# Side chains at the interface of a minibinder and an Hsp90 activator homologue

The target is an Activator of Hsp90 ATPase homologue 1/2-like C-terminal domain-containing protein from Actinomycetota, possibly one domain of it: MNDDVCVEREIELEGSAAELWELVATADGWRQWLVDDAAIEIEVGGVGEVVDDTVHRHVRVVQVEPERSLTFHWWEHDDPSSVSEVVIGLVGLPGGGCHRVHIVERPLQPLAFARSTQQSMWEVRACLLALSVHARARV

The starting design is a 74-residue minibinder: MKLSEEELEDMFFEFLKRRRKGKLPPSPPSYTDEEAEEIFREKFGEEAGSFLDFLKKEPELFAEFAEFLYQLLQ

The predicted pose of the binder on its target:
Amino acid sequence: MNDDVCVEREIELEGSAAELWELVATADGWRQWLVDDAAIEIEVGGVGEVVDDTVHRHVRVVQVEPERSLTFHWWEHDDPSSVSEVVIGLVGLPGGGCHRVHIVERPLQPLAFARSTQQSMWEVRACLLALSVHARARV
Amino acid sequence: MKLSEEELEDMFFEFLKRRRKGKLPPSPPSYTDEEAEEIFREKFGEEAGSFLDFLKKEPELFAEFAEFLYQLLQ
């Protein structure tokens, strides 16, 4: 695995760990920022599917530490070699009321993905996550 | 035309979702960050203020969104 195949995104968001966990570790939360639709139970060994426009992925949950970390694998419907690992972690910041969200995606087999394309995708997804938090605080 | 903060947020959600789906590929923006900010304040006024602060945290997406809105509101 080359040191340049991994992509990372880090953002600081207002909210309790429970509020942010709802967004990053539930199917309802994922529908707000990650994908168009999700059918999955977020528990170790849970399996399911997500759909974003025409892209269909299978998902397998690998590790769950409630309100702290979620690890899952996902791959495109007809292409198991597209499998990658996504880790989403939450770390509370001093002063309370804010958390750092850290997202890492790493392909688990050789892929024909350019790192800049994967990075650009997570920049958009992270902006959607931040916008979801912003919209909730406005209400 | 004047849009509420909620309407601007909804349009930004739509822009980002289209971007995520590859329907709006990245392109060089027509505006600098400062030009985009000026356009937003002139067109949307004071009510866009806190949302503008949010947008400025992502300057490249902000500039692309400004162009998206300009084309849409023609």
């Amino acid at each position: 695995m080359n040191d340049d195949v991994c992509v990372e995104r880090e953002i600081e968001l207002e909210g309790s760990a429970a509020e942010l966990w709802e967004l990053v570790a539930t199917a309802d939360g994922w529908r707000q920022w990650l994908v168009d639709d999700a059918a999955i139970e977020i528990e170790v060994g849970g399996v399911g599917e997500v759909v974003d426009d025409t892209v269909h992925r299978h998902v397998r949950v690998v590790q769950v530490e409630p309100e702290r970390s979620l690890t899952f694998h996902w791959w495109e419907h007809d292409d198991p070699s597209s499998v990658s690992e996504v880790v989403i972690g939450l770390v509370g910041l001093p002063g309370g009321g804010c958390h750092r969200v850290h997202i890492v995606e790493r392909p688990l087999q050789p892929l024909a993905f350019a790192r800049s394309t994967q990075q650009s995708m997570w920049e958009v997804r992270a902006c959607l996550l931040a916008l979801s938090v912003h919209a909730r605080a406005r209400v | 035309m004047k849009l509420s903060e909620e309407e601007l947020e909804d349009m930004f959600f739509e822009f980002l979702k289209r971007r995520r789906k590859g329907k709006l590929p990245p392109s060089p923006p027509s505006y600098t960050d400062e030009e985009a900010e000026e356009i937003f304040r002139e067109k949307f006024g004071e009510e866009a203020g806190s949302f503008l602060d949010f947008l400025k945290k992502e300057p490249e997406l902000f500039a692309e969104f400004a162009e998206f809105l300009y084309q849409l509101l023609q």

The site centres on a target helix, where Val124, Cys127, Leu128, Ala130 and Leu131 form a hydrophobic patch. Target His134 and Arg138 lie at one end, and the acidic Asp36, Asp52 and Asp53 at the other. The binder lays helix 1 along this surface, supported by helices 3 and 4.

All structures here are models, and the effects on binding are estimates that no experiment has checked. Each trial alters the template, meaning the best design so far, and is compared with it.

## The hydrophobic patch and the binder's tail

Trial 1. What does p.Leu16Val do in binder helix 1?

Result: Predicted binding is much weaker. Leu16 rests against target Val124, Cys127 and Leu128, whereas valine no longer reaches Val124. Valine is shorter and less suited to a helix, so hydrophobicity alone seems insufficient here.

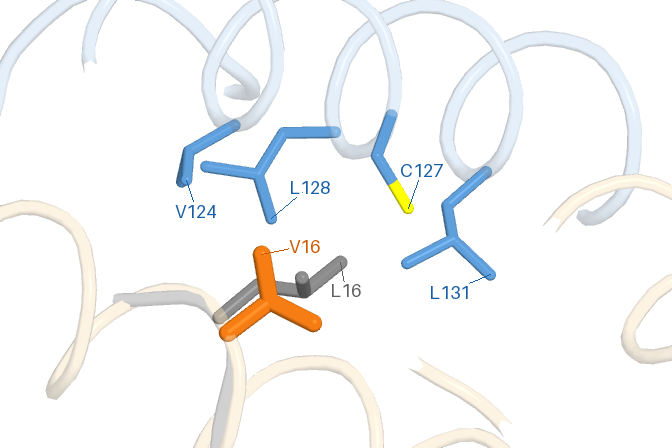
The p.Leu16Val change (old side chain gray, new orange) beside target Val124, Cys127, Leu128 and Leu131 (blue). Here and below, any dashes link polar atoms that lie close in one sampled model; the text counts only contacts that most of the models share.

Trial 2. How does p.Phe54Ile fare in binder helix 3?

Result: The predicted effect is negative. Like phenylalanine, isoleucine touches target Ala130, Leu131 and His134. The partners are the same, but a branched chain may cover them less fully than a broad ring.

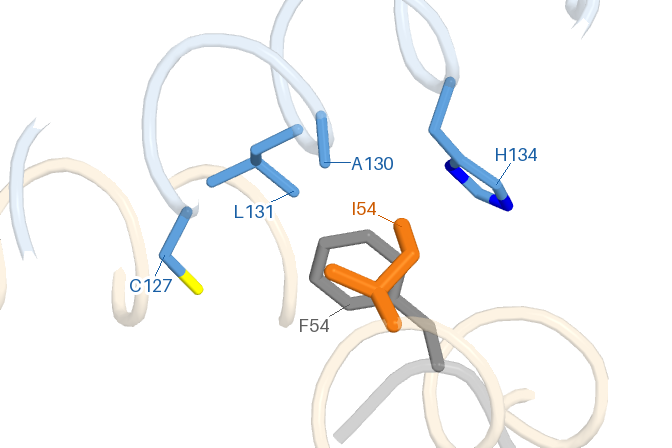
Binder p.Phe54Ile with target Cys127, Ala130, Leu131 and His134.

Trial 3. What follows from pairing p.Phe13Ile with p.Lys17Phe in helix 1?

Result: The pair is predicted to be strongly deleterious. In the template both residues touch target Leu128, and Phe13 also meets target Leu131. The variant cannot be placed reliably, so its contacts are unknown, and neither change can be singled out.

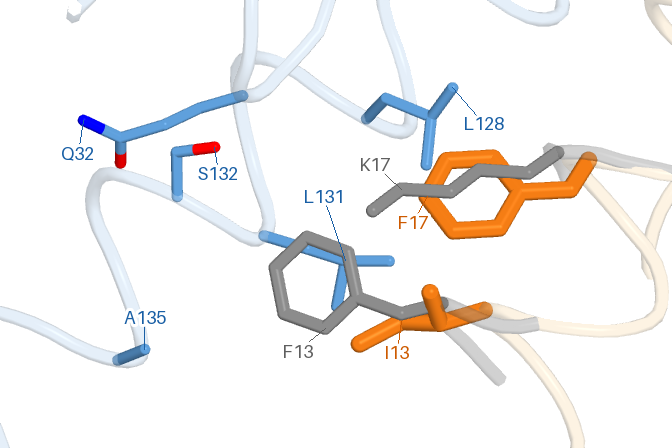
Binder p.Phe13Ile and p.Lys17Phe near target Gln32, Leu128 and Leu131.

Trial 4. What happens with a different ring in helix 3, p.Phe54His?

Result: Predicted binding is far weaker. Histidine keeps none of phenylalanine's steady contacts with target Ala130, Leu131 and His134. Its smaller, polar ring probably suits this largely nonpolar surface poorly.

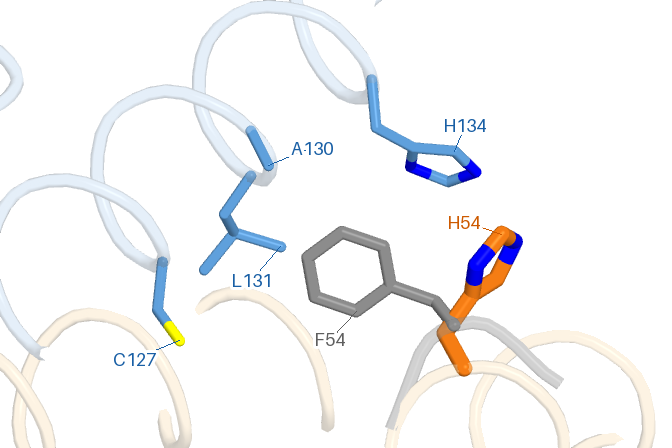
Binder p.Phe54His beside target Ala130, Leu131 and His134.

Trial 5. Does p.Gln74Asn matter at the binder's C-terminus?

Result: It is predicted to be neutral, and the template stays. Neither amide has a lasting contact with the target, which likely makes side-chain length unimportant.

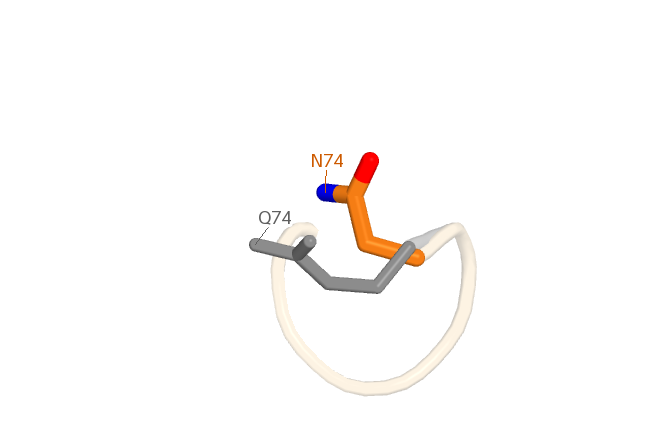
Binder p.Gln74Asn, with no target residue near enough to draw.

Trial 6. What is the effect of p.Phe12Leu in helix 1?

Result: Predicted binding is weaker. Phe12 spans target Cys127 and Leu131, while leucine retains only Leu131. The ring's reach appears useful, and new contacts elsewhere, such as binder Phe13 against target Ala135, do not make up the difference.

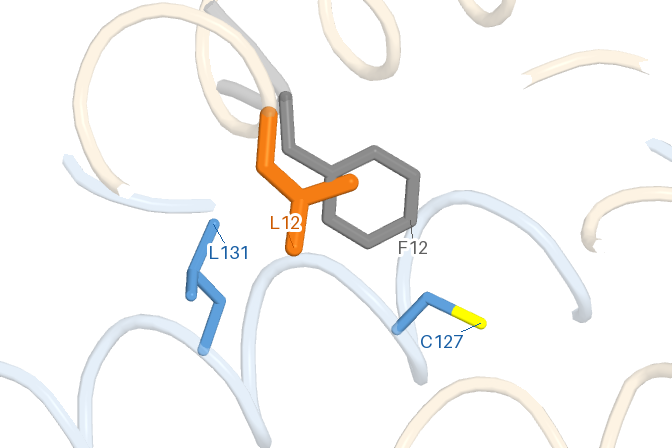
Binder p.Phe12Leu facing target Cys127 and Leu131.

## Helix 1 and the charged ends of the site

Trial 7. How do p.Glu6Ser and p.Arg20Glu act at opposite ends of helix 1?

Result: The predicted effect is strongly negative, and no dependable bound arrangement emerges. In the template, Glu6 touches target Arg138, while Arg20 forms salt bridges with target Asp36 and Asp52 and a hydrogen bond to the backbone of target Trp33. Those aspartates would plausibly repel glutamate, although the trial does not separate the changes.

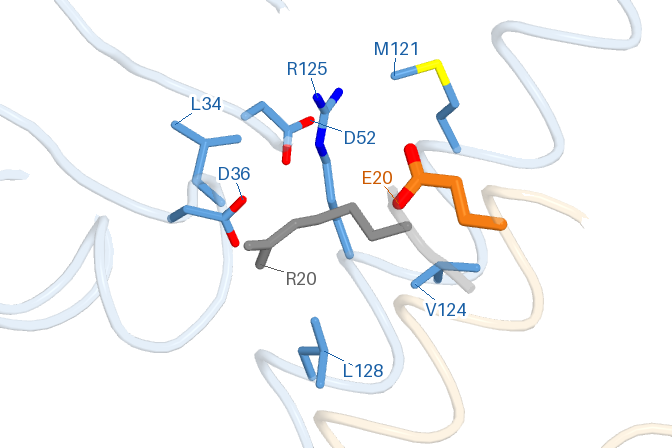
Binder p.Arg20Glu among target Leu34, Asp36, Asp52 and Arg125.

Trial 8. What does p.Glu6Pro do on its own?

Result: Predicted binding is about the same, and the change is not kept. Proline leans on target Arg138 as glutamate does. Helices often accept proline in their first turn, which may explain the tolerance.

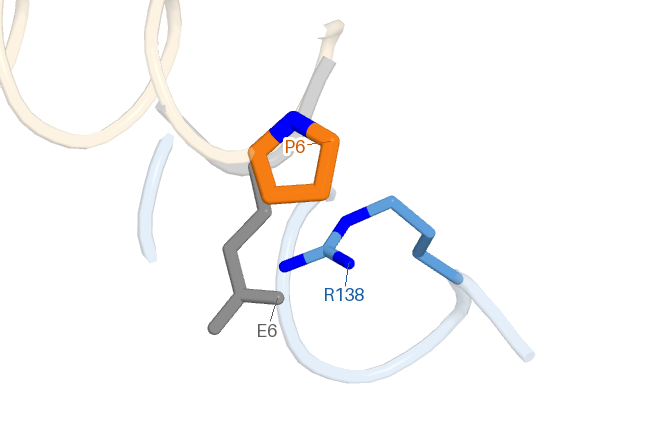
Binder p.Glu6Pro next to target Arg138.

Trial 9. What about p.Leu16Tyr together with p.Lys23Arg in the loop after helix 1?

Result: Together they are predicted to be highly deleterious. The template's Leu16 sits on the hydrophobic patch and its Lys23 pairs with target Asp53, but the variant's position is uncertain. Since arginine preserves the charge, the bulky, hydroxyl-bearing tyrosine is the likelier cause, though this is unproven.

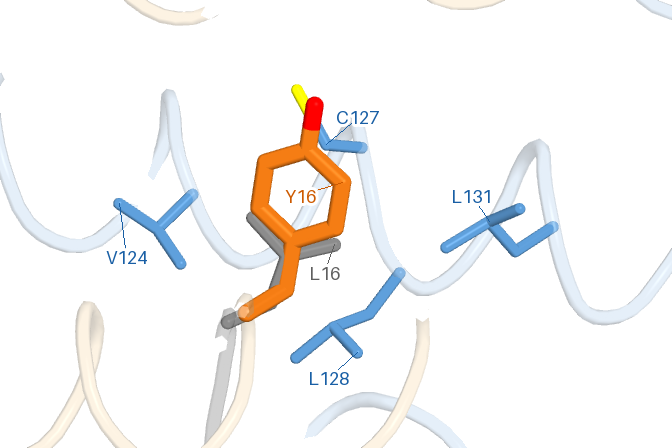
Binder p.Leu16Tyr with target Val124, Cys127, Leu128 and Leu131.

Trial 10. Does p.Glu14Asp in helix 1 make a difference?

Result: The predicted effect is negligible, so the template stands. Neither acid steadily engages the target, and the charge is conserved, which probably makes the shortening easy to absorb.

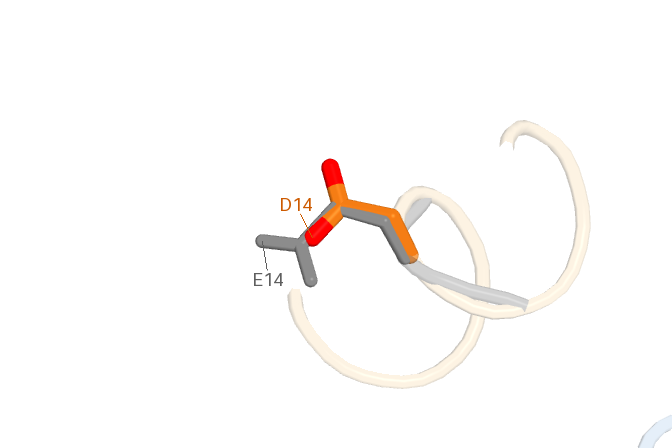
Binder p.Glu14Asp, with no target residue in drawing range.

Trial 11. How does the binder respond to p.Phe12Pro in the middle of helix 1?

Result: Predicted binding is much weaker. Proline loses the ring's contact with target Cys127 and only grazes Leu131. Binder Glu5 and Glu9 also lose their hydrogen bonds to target His134, suggesting that proline, which lacks a backbone NH, disturbs the helix here.

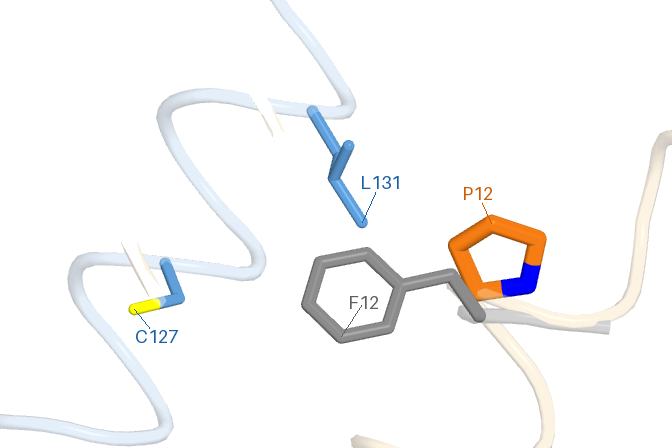
Binder p.Phe12Pro beside target Cys127 and Leu131.

## Where helices 1 and 3 meet the target helix

Trial 12. What comes of p.Ser50Ala in helix 3?

Result: The change is predicted to be neutral and is not carried forward. Serine merely brushes target His134 and alanine has no stable contact, so the hydroxyl seems to add little in this template.

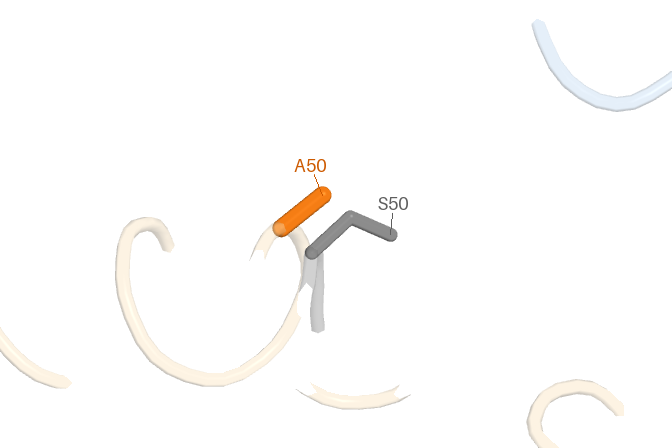
Binder p.Ser50Ala, with no target residue close enough to show.

Trial 13. How do p.Glu5Thr in helix 1 and p.Phe54Ser in helix 3 fare together?

Result: Their predicted effect is strongly negative. Threonine lacks Glu5's hydrogen bond to target His134 and scarcely reaches target Arg138. Serine gives up Phe54's packing entirely. The single changes at position 54 point to the missing ring, but threonine may contribute too.

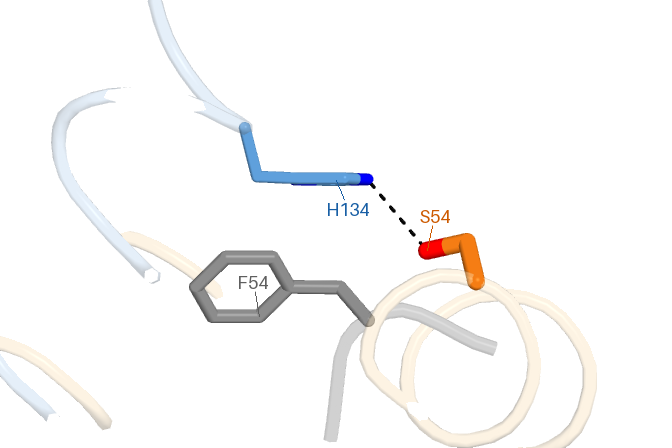
Binder p.Phe54Ser near target His134, with the old binder overlaid on the new pose.

Trial 14. What happens when p.Glu5Asp accompanies p.Leu16Lys in helix 1?

Result: Predicted binding is far weaker, with no trustworthy model of the complex. Lysine would bring a charge to where leucine meets target Val124, Cys127 and Leu128, a probable penalty. Aspartate shortens the side chain that bonds to target His134, and its share is unknown.

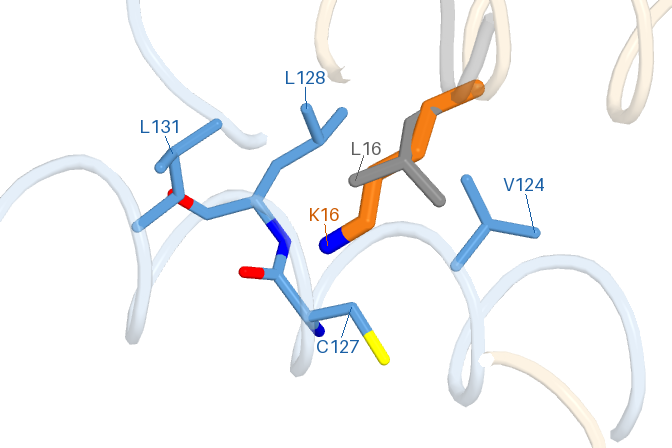
Binder p.Leu16Lys facing target Val124, Cys127, Leu128 and Leu131.

Trial 15. What do the aromatic replacements p.Lys17Trp and p.Arg20Tyr do in helix 1?

Result: They are predicted to be severely deleterious, and the binder's placement is unresolved. Both original residues touch target Leu128. Tyrosine cannot reproduce arginine's salt bridges to target Asp36 and Asp52, and tryptophan may crowd the interface, so either could be responsible.

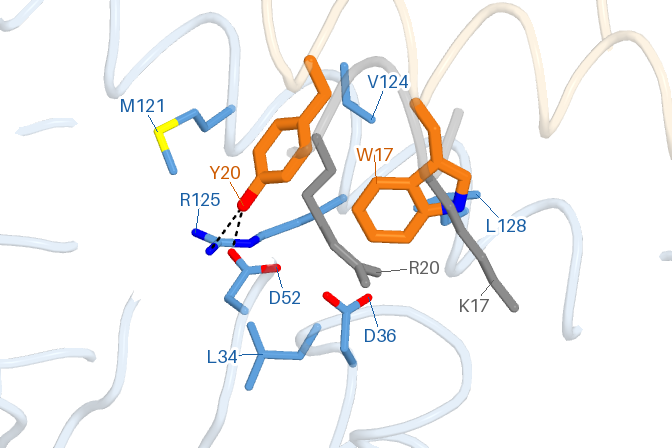
Binder p.Arg20Tyr and p.Lys17Trp near target Asp36, Asp52, Arg125 and Leu128.

Trial 16. How does p.Phe13Leu in helix 1 compare with the template?

Result: Predicted binding is essentially unchanged, and Phe13 stays. Leucine holds on to target Leu131 but not Leu128. An aromatic ring thus seems less necessary here than at binder position 12.

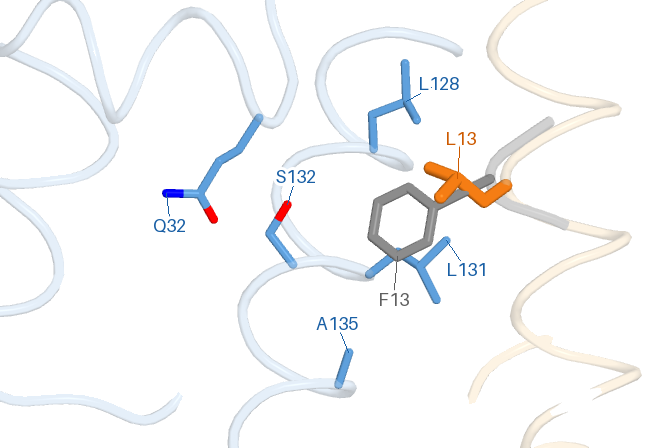
Binder p.Phe13Leu with target Leu128, Leu131, Ser132 and Ala135.

## Helix 3 and the binder's loops

Trial 17. What is the effect of the loop changes p.Ser27Lys and p.Glu58Phe?

Result: Predicted binding is stronger, and both changes enter the template. Position 27 has no steady target contact before or after. Position 58 trades a salt bridge with target Arg9 for packing against target Cys127 and Ala130. Wider coverage of the hydrophobic patch is a plausible reason, although neither change is tested alone.

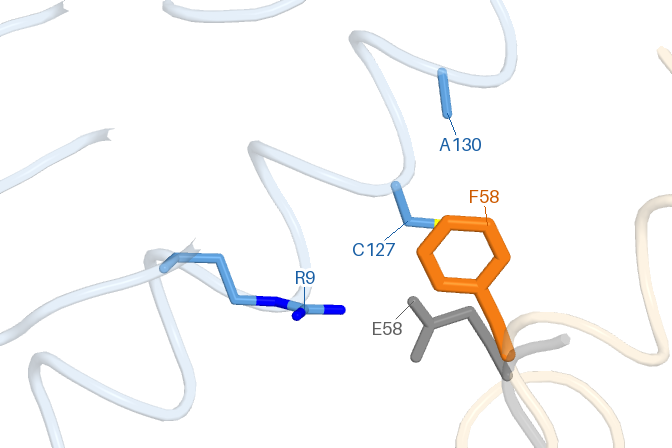
Binder p.Glu58Phe beside target Arg9, Cys127 and Ala130.

Trial 18. What does p.Phe51Leu do in helix 3?

Result: The predicted effect is positive, and Leu51 joins the template. Both side chains only skim target Leu131 and His134, so the local contacts do not explain the gain. Elsewhere, binder Glu9, Lys17 and Lys23 gain packing with target Ala135, Leu128 and Asp53, respectively, while Glu9 loses its hydrogen bond to target His134. The binder may settle a little differently.

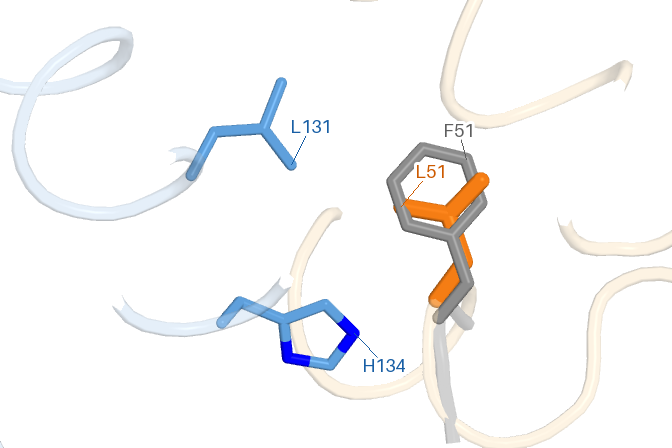
Binder p.Phe51Leu near target Leu131 and His134.

Trial 19. How does p.Phe54Ile fare in this template, alongside p.Leu69Val in helix 4?

Result: The pair is predicted to be deleterious and is dropped. Phe54 now also touches target Cys127, which isoleucine misses while keeping target Ala130, Leu131 and His134. Neither residue at binder position 69 steadily meets the target. Together with trial 2, this suggests that losing the ring is the main cost.

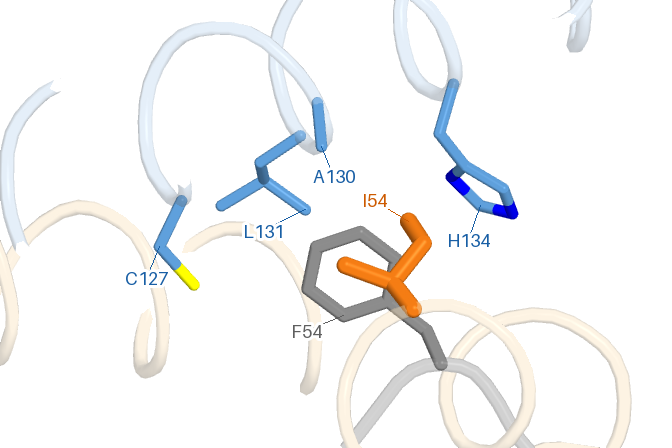
Binder p.Phe54Ile against target Cys127, Ala130, Leu131 and His134.

## The whole interface

The best design overall comes from trial 18 and carries p.Ser27Lys, p.Phe51Leu and p.Glu58Phe. Its predicted binding is much stronger than that of the starting design, and its interface is modelled with confidence.

Final sequence: MKLSEEELEDMFFEFLKRRRKGKLPPKPPSYTDEEAEEIFREKFGEEAGSLLDFLKKFPELFAEFAEFLYQLLQ

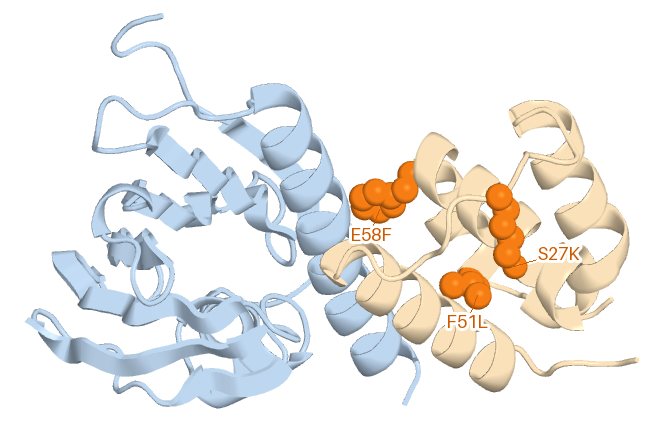
The final complex, with the target pale blue, the binder pale orange and side chains that differ from the start as orange spheres.

What does this target want from a binder?

The predictions favor broad nonpolar coverage of the target helix from Val124 to Leu131. On the binder, that means leucine at 16, phenylalanine at 12 and 54, and either of these at 13. They also favor leucine over phenylalanine at 51, and phenylalanine at 58, at least in the company of Lys27.

Around this core, the favored models pair opposite charges. Binder Arg20, Lys21 and Lys23 face target Asp36, Asp52 and Asp53, while binder Glu6 and Glu9 face target Arg138. Arg20 looks worth preserving, though it is only ever replaced alongside another change. Binder positions 6, 14, 50 and 74 tolerate the single changes tried.

The predictions argue against shrinking Leu16, putting proline at 12, or replacing Phe12 or Phe54 with smaller side chains, especially polar ones at 54. With less certainty, because the changes come in pairs, they also disfavor bulk or charge at 16 and loss of the positive charge at 20.